# Side-chain swaps in a minibinder against UPF0235 protein HOE62_19090

Target, from an Alphaproteobacteria bacterium: MPTPTDTPFDLGPKGLSLQIKLTPNSRANRIDGIEVSEDGPVLKIRVTAVPEKGKANKALIKLLTKETGVAGSRFEVVSGTTSRKKRLNIADDDNALLSQLVEWSKTLSAKN

Starting binder, 80 residues: SPPVPKANQRTAVRLLREVIRDLEKGKITPKDAIRDSLRALLRYGLLSSVAEKVEELRKAKTKEEVLRTVKEIVREVKAM

Folding the sequences together gives this model.
């Protein structure tokens, strides 16, 4: 039986989709790694920002921009705006970011 | 990373052959075929296995370029 890979990325019509589990109001801004949940692989992230009024979502995008080098304007929270489980779109019309982001995510797993 | 399971390789090949068929019949655009092929490779862990062809595929412009490249990917996956 085929088993899809444990990547938090998928492809949508306009670019990549990224699954996130966000812990707001934390001690640090950091990417903790990839967790396999009931809904599939997610990227675990903590931010110091509080969850209210979009502050945690803004901090999330800022951290992703810093860690991946992808411009913040490419990110959009498309589900889970008020939930810890979130899905982001990453605008990438020509799929130029796919291989680099997948390879980047493997570096997180290698630190077990 | 563990090697890509044979069942994942077979599933990816089946999906890629569906993309080829749909593109040949004009049911999808070349851009859709690129996306669907990359999605299959991503989901079944094959992007790294055919990385050079992935770069070729994402840059392809014409139906003929896409068909050629996806067919080459199928051959490379089957040869693994």

The site joins two parts of the target. One is the N-terminal stretch, a loop from Pro2 that leads into a strand carrying Phe9, Asp10 and Leu11. The other is the loop from Asp93 to Ala96 and the following helix, which presents hydrophobic Leu98 and Val102, then charged Glu103 and Lys106.

All structures and binding effects here are computed; nothing is measured. Each mutant is built on, and compared with, the best design so far, called the baseline.

## 1. Binder position 8

The swap is threonine in place of Asn8, a first-helix residue that hydrogen-bonds to the backbone of target Thr3. Computed for this swap: weaker binding to the target. Thr8 loses the bond and only grazes target Pro2, probably because its shorter, branched side chain cannot reach the same backbone group.

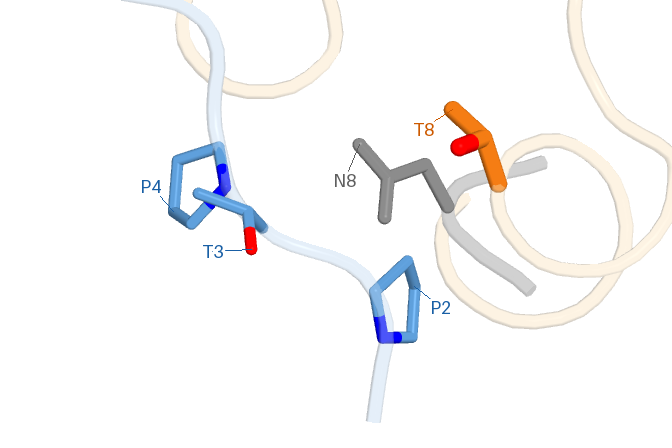
Threonine in place of Asn8 near target Pro2, Thr3 and Pro4, with the old side chain gray, the new one orange and target residues blue. Only one of the repeated predictions is pictured each time, with dashes for its possible hydrogen bonds; the discussion ignores those that don't recur across predictions.

## 2. Binder position 43

Tyrosine goes in place of Arg43, in the second helix. The arginine forms a salt bridge with target Asp10, and its backbone hydrogen-bonds to that of target Thr5. Regarding this swap, the prediction is a far looser hold on the target. No reliable bound arrangement emerges, so the cause is a guess: a rigid ring may fit poorly where a flexible polar chain lay.

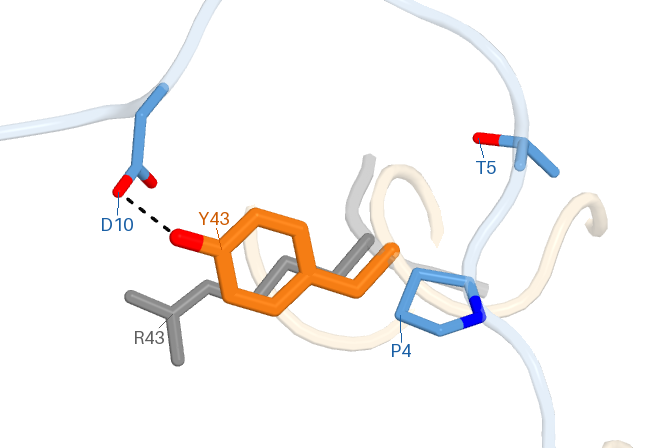
Tyrosine in place of Arg43, with target Pro4, Thr5 and Asp10.

## 3. Binder position 42

This mutant has tyrosine in place of Leu42, which reaches from the second helix to target Thr7, Asp10 and Leu98. Honestly, it looks like a large step backward in predicted binding. The binder cannot be placed with confidence. Leucine spans both parts of the site, in a space that plausibly suits neither extra bulk nor a polar tip.

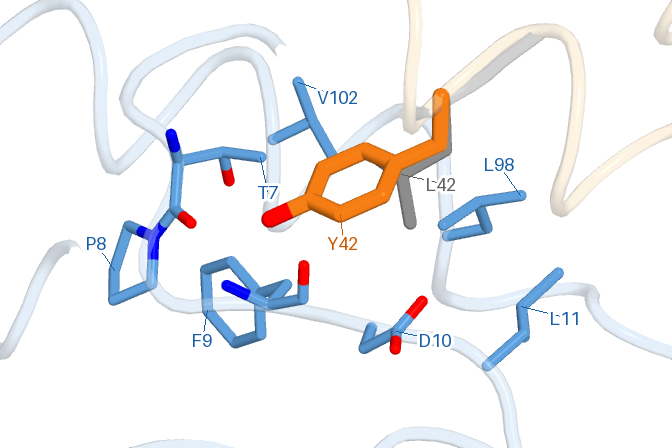
Tyrosine in place of Leu42, overlaid on the earlier pose, with target residues including Thr7, Phe9, Asp10 and Leu98.

## 4. Binder position 55

Tryptophan stands in place of Glu55, a third-helix residue that just brushes target Ser99. For the modelled complex, this is an affinity-reducing change. Trp55 finds no lasting partner, although binder Arg58 gains a hydrogen bond to the backbone of target Asn95. These contacts do not explain the loss.

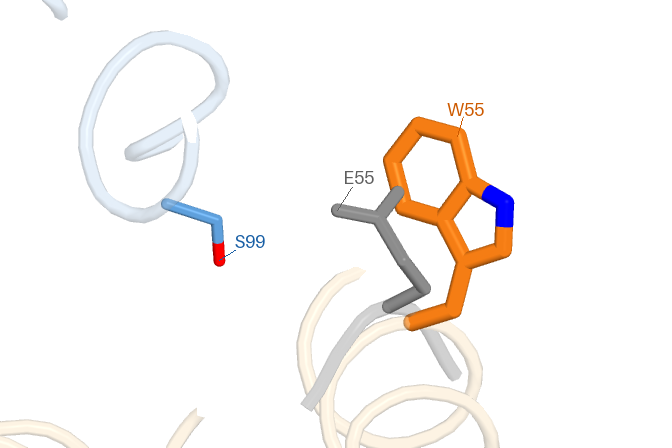
Tryptophan in place of Glu55, with target Ser99.

## 5. Binder position 43

Glutamate in place of Arg43 reverses the charge of the residue that pairs with target Asp10 and bonds to target Thr5. In this model, the swap appears to leave the binder far worse at binding. Its position on the target becomes uncertain. Repulsion between the new carboxylate and Asp10 is a likely cause.

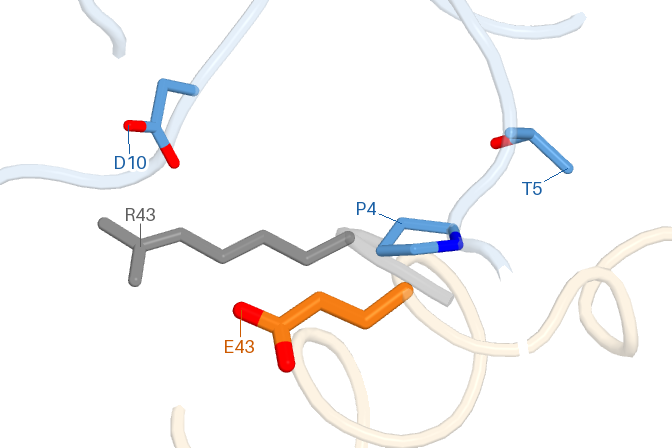
Glutamate in place of Arg43, with target Pro4, Thr5 and Asp10.

## 6. Binder position 38

The swap is isoleucine in place of Leu38, a second-helix residue resting against target Asn95 and Leu98. Assessed for binding, the mutant is predicted to hold far less strongly than the baseline. It yields no trustworthy complex. The two side chains match in size and are both hydrophobic, so shape probably matters: isoleucine branches next to the backbone, which alters packing and suits a helix less well.

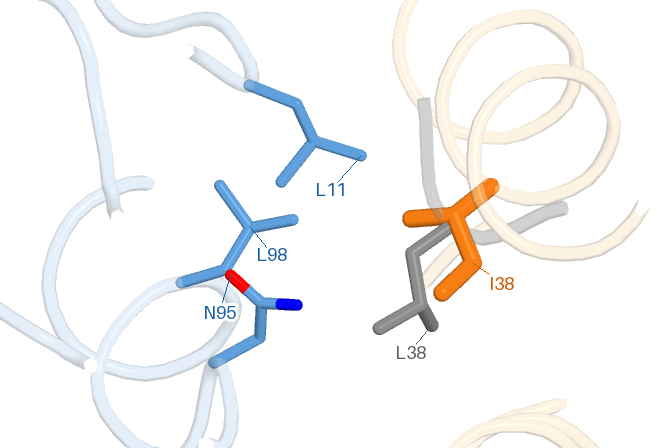
Isoleucine in place of Leu38, with target Leu11, Asn95 and Leu98.

## 7. Binder position 16

Asparagine goes in place of Leu16, a first-helix residue with no persistent target contact. Computed for this mutant: tighter binding. Asn16 makes no regular contact either, so the interface offers no explanation, though an indirect effect on the binder's helices is possible. The swap is carried forward in the new baseline.

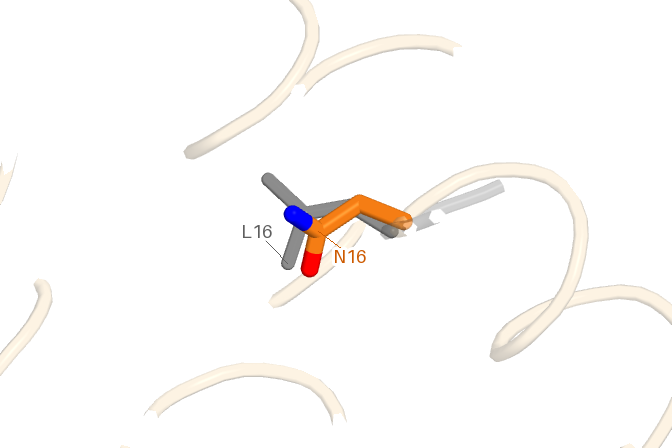
Asparagine in place of Leu16, with no target residue near enough to draw.

## 8. Binder position 30

This mutant has isoleucine in place of Pro30, in the second helix and without a stable partner on the target. As for predicted binding, it holds about as well as the baseline. Ile30 also stays out of the interface, which may be why the swap matters little. Pro30 stays.

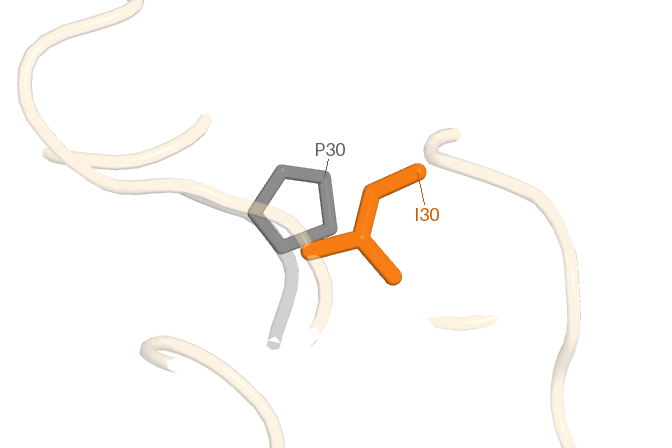
Isoleucine in place of Pro30, with no target residue close enough to show.

## 9. Binder position 43

Glutamine in place of Arg43 removes the charge that pairs with target Asp10, at the residue whose backbone bonds to target Thr5. Frankly, the prediction looks like a wash. Gln43 keeps the backbone pairing and adds another hydrogen bond from its backbone to Thr5, while binder Arg39 takes up a salt bridge with Asp10.

The charge at 43 therefore seems dispensable when a neighbor can cover for it. A flexible, neutral side chain probably avoids both tyrosine's bulk and glutamate's repulsion. The baseline keeps Arg43.

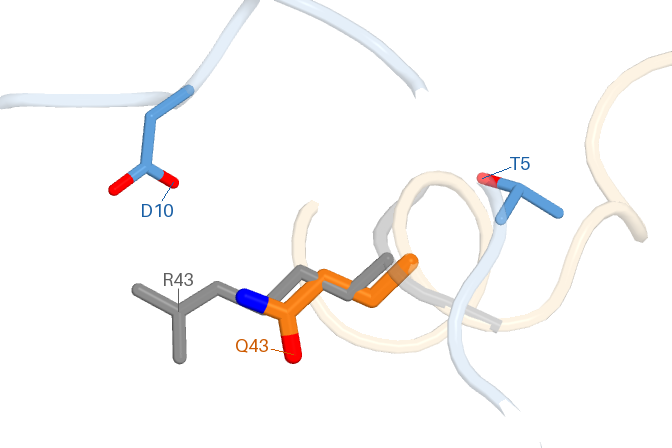
Glutamine in place of Arg43, with target Thr5 and Asp10.

## 10. Binder position 48

Glutamate stands in place of Ser48, a loop residue that in this baseline lightly touches target Glu103 and Lys106. For the complex, the change is predicted to be roughly affinity-neutral. Glu48 forms a salt bridge with Lys106 but also sits near the like charge of Glu103, and the two effects may cancel. The swap is not kept.

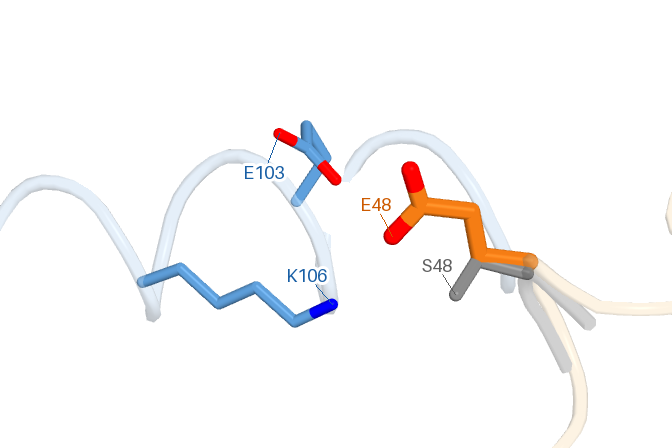
Glutamate in place of Ser48, with target Glu103 and Lys106.

## 11. Binder position 42

The swap is glutamine in place of Leu42, the residue nestled against target Thr7, Asp10 and Leu98. In this model, the binder comes out far worse at binding. No dependable placement is found. Glutamine is near leucine in size but polar; together with the tyrosine result, this suggests a need for a fully nonpolar side chain.

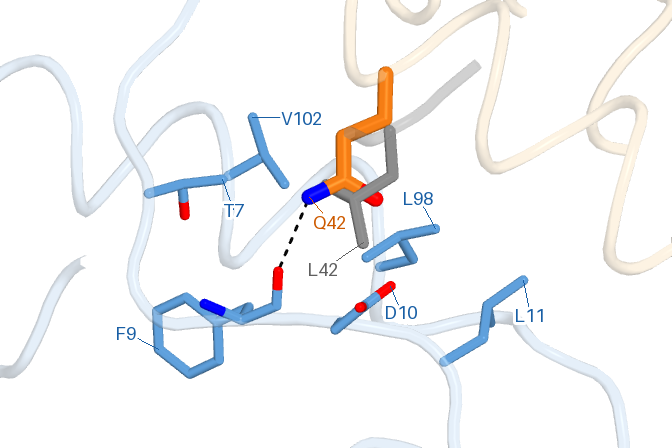
Glutamine in place of Leu42, with target Thr7, Phe9, Asp10, Leu11, Leu98 and Val102.

## 12. Binder position 58

Alanine goes in place of Arg58, which extends from the third helix to lie along target Asn95 and Ala96 and hydrogen-bond to the backbone of target Asp94. Judged on computed binding, the mutant holds far less strongly than the baseline. Ala58 only skims Asp94 and Asn95. A methyl group is presumably too short to grip this loop.

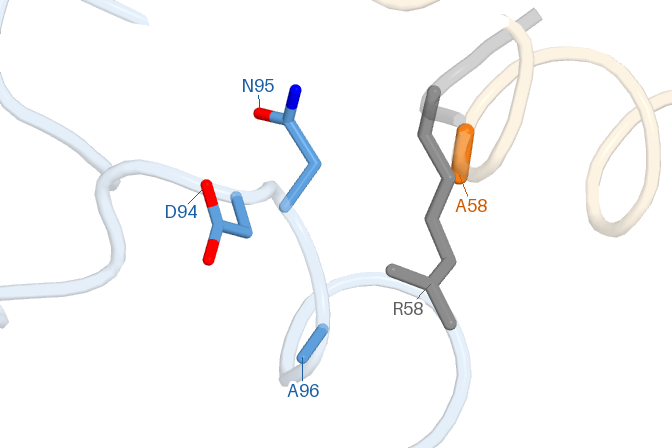
Alanine in place of Arg58, with target Asp94, Asn95 and Ala96.

## 13. Binder position 44

This mutant has tryptophan in place of Tyr44, a second-helix residue lying against target Pro2, Thr3 and Pro4. Computed for the swap: tighter binding to the target. Trp44 covers the same residues, and its broader ring probably gives the prolines a better surface to stack on.

Nearby shifts may also contribute. Binder Arg39 takes over the salt bridge to target Asp10 from binder Arg43, binder Leu42 gains contact with target Phe9, and binder Thr11 no longer rests on target Pro2. Trp44 joins Asn16 in the baseline.

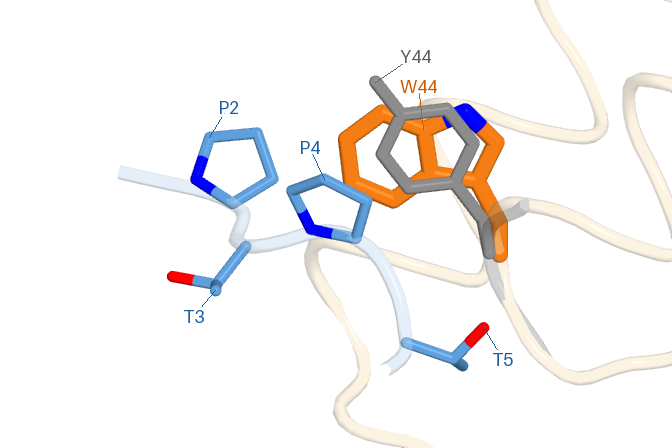
Tryptophan in place of Tyr44, with target Pro2, Thr3, Pro4 and Thr5.

## 14. Binder position 48

Lysine in place of Ser48 puts a positive charge where serine grazes target Glu103 and Lys106. Regarding this mutant, the prediction is looser binding. Lys48 makes only faint contact with Glu103 and forms no salt bridge. It may be repelled by Lys106 without the compensating ion pair that glutamate finds here.

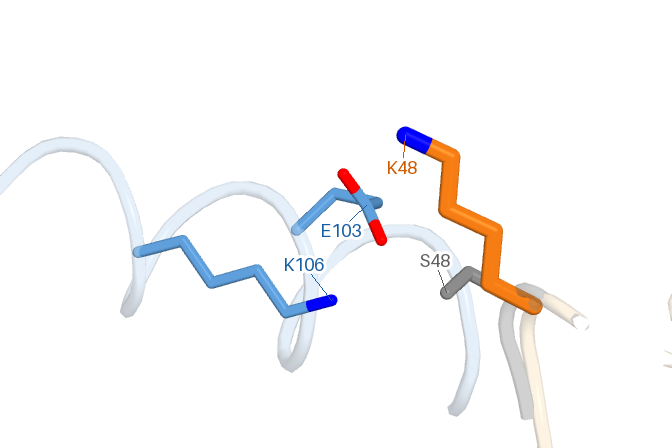
Lysine in place of Ser48, with target Glu103 and Lys106.

## 15. Binder position 35

Leucine stands in place of Arg35, a second-helix residue leaning on target Leu11 and Gly12. Honestly, the modelled mutant looks like a step backward. Leu35 keeps both contacts and adds target Pro13. Hydrogen bonds also appear from binder Ser48 to target Glu103 and from binder Arg58 to the backbone of target Asp94. These gains leave the decline unexplained; arginine's charge or polarity may matter.

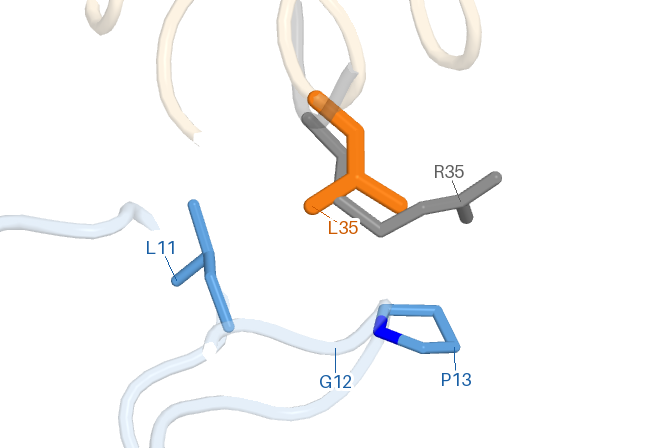
Leucine in place of Arg35, with target Leu11, Gly12 and Pro13.

## 16. Binder position 8

The swap is phenylalanine in place of Asn8, the hydrogen-bond partner of the target's Thr3 backbone. For the complex, it is predicted to reduce affinity sharply. Phe8 settles against target Pro4 without that bond. Binder Arg35, Arg39 and Leu42 also lose interactions with target Leu11, Asp10 and Phe9, respectively. As with threonine, the missing bond probably hurts, and the ring may also nudge the second helix out of position.

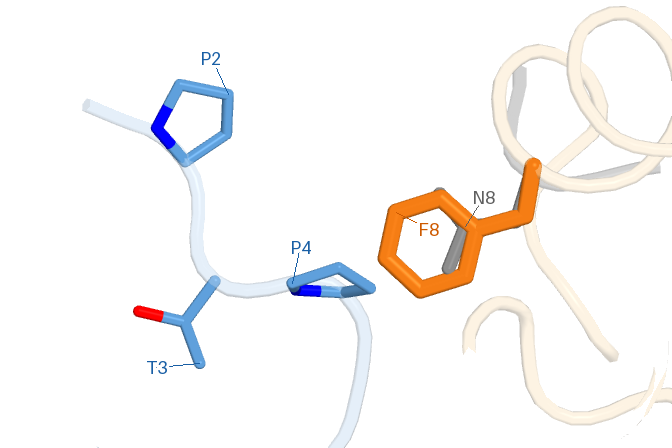
Phenylalanine in place of Asn8, with target Pro2, Thr3 and Pro4.

## 17. Binder position 38

Proline goes in place of Leu38, which sits against target Asn95 and Leu98. In this model, the swap appears to leave the binder far worse at binding. The bound geometry is too uncertain to read. Like isoleucine, proline lacks leucine's shape, and with no backbone amide hydrogen it probably distorts the helix as well.

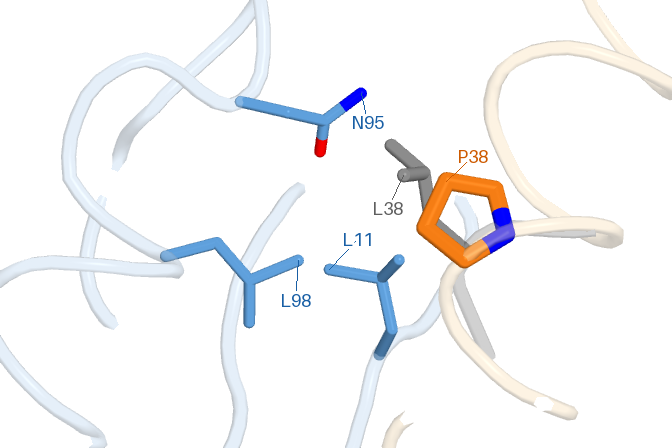
Proline in place of Leu38, overlaid on the earlier pose, with target Leu11, Asn95 and Leu98.

## 18. Binder position 58

This mutant has lysine in place of Arg58, which now forms a salt bridge with target Asp94 and lies over target Asn95 and Ala96. Assessed for binding, it is expected to hold less strongly than the baseline. Lys58 touches Asn95 and hydrogen-bonds to its backbone and to target Ser99, but gives up the Asp94 bridge and Ala96 packing. Binder Arg35 also slips off target Leu11. Charge alone seems insufficient, and arginine's reach and flat guanidinium group probably suit this loop better.

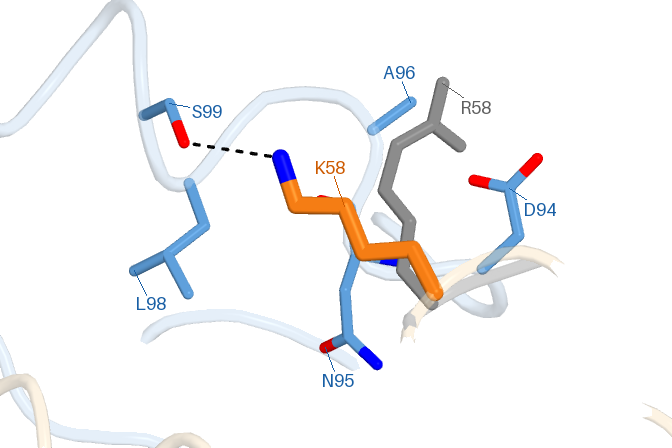
Lysine in place of Arg58, with target Asp94, Asn95, Ala96, Leu98 and Ser99.

## 19. Binder position 35

Phenylalanine in place of Arg35 sets a ring where arginine meets target Leu11 and Gly12. Computed for this swap: weaker binding. Phe35 keeps both contacts. Binder Arg43 regains its salt bridge with target Asp10 but loses a hydrogen bond to target Thr5, and binder Leu42 comes away from target Phe9. Binder Ser48 and Arg58 gain the same bonds as in the Leu35 mutant. Both hydrophobic swaps preserve local packing, so arginine likely contributes something more, perhaps its charge.

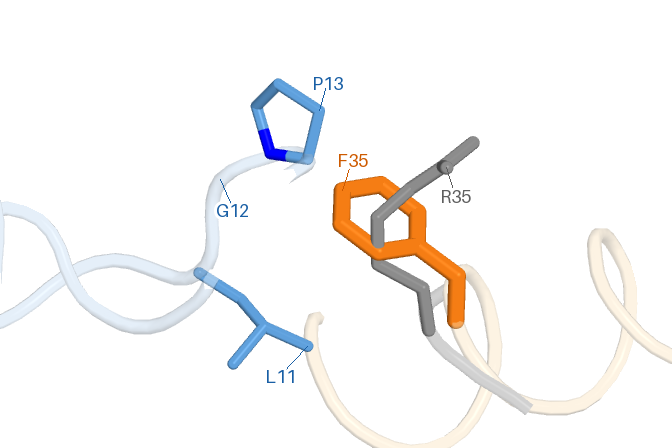
Phenylalanine in place of Arg35, with target Leu11, Gly12 and Pro13.

## The resulting design

The best design carries asparagine in place of Leu16 and tryptophan in place of Tyr44. It is predicted to bind far better than the starting binder, and its interface is modelled with confidence.

Final binder: SPPVPKANQRTAVRLNREVIRDLEKGKITPKDAIRDSLRALLRWGLLSSVAEKVEELRKAKTKEEVLRTVKEIVREVKAM

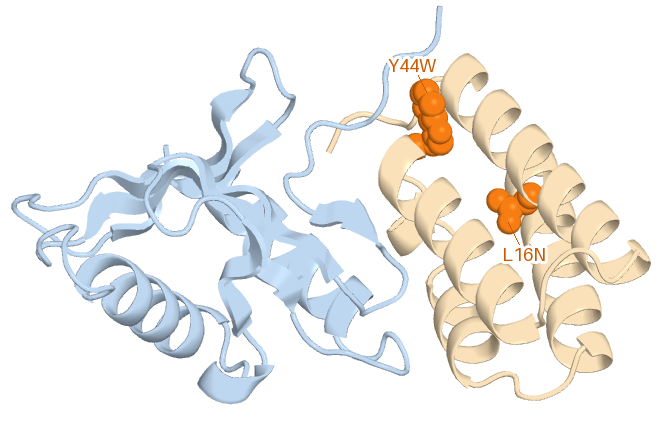
The whole final complex, with the target pale blue, the binder pale orange and the side chains that differ from the start as orange spheres.

## What this target wants from a binder

The predictions favor a second helix with leucines at 38 and 42, both meeting target Leu98, and a broad aromatic at 44, tryptophan over tyrosine, against target Pro2 to Pro4. Around this core they favor Asn8 for its bond to the target's Thr3 backbone, Arg35 beside target Leu11 and Gly12, and Arg58 along target Asp94 to Ala96. Binder Arg39 pairs with target Asp10, and binder Leu47 covers target Leu98 and Val102, though neither is tested by a swap.

Binder position 43 holds target Thr5 through its backbone and accepts a long, flexible arginine or glutamine. Away from the interface, asparagine is favored over leucine at 16, for reasons the contacts do not reveal.

The largest predicted penalties come from isoleucine or proline at binder position 38, tyrosine or glutamine at 42, tyrosine or glutamate at 43, phenylalanine at 8 and alanine at 58. The predictions also argue against threonine at 8, leucine or phenylalanine at 35, lysine at 48 or 58, and tryptophan at 55.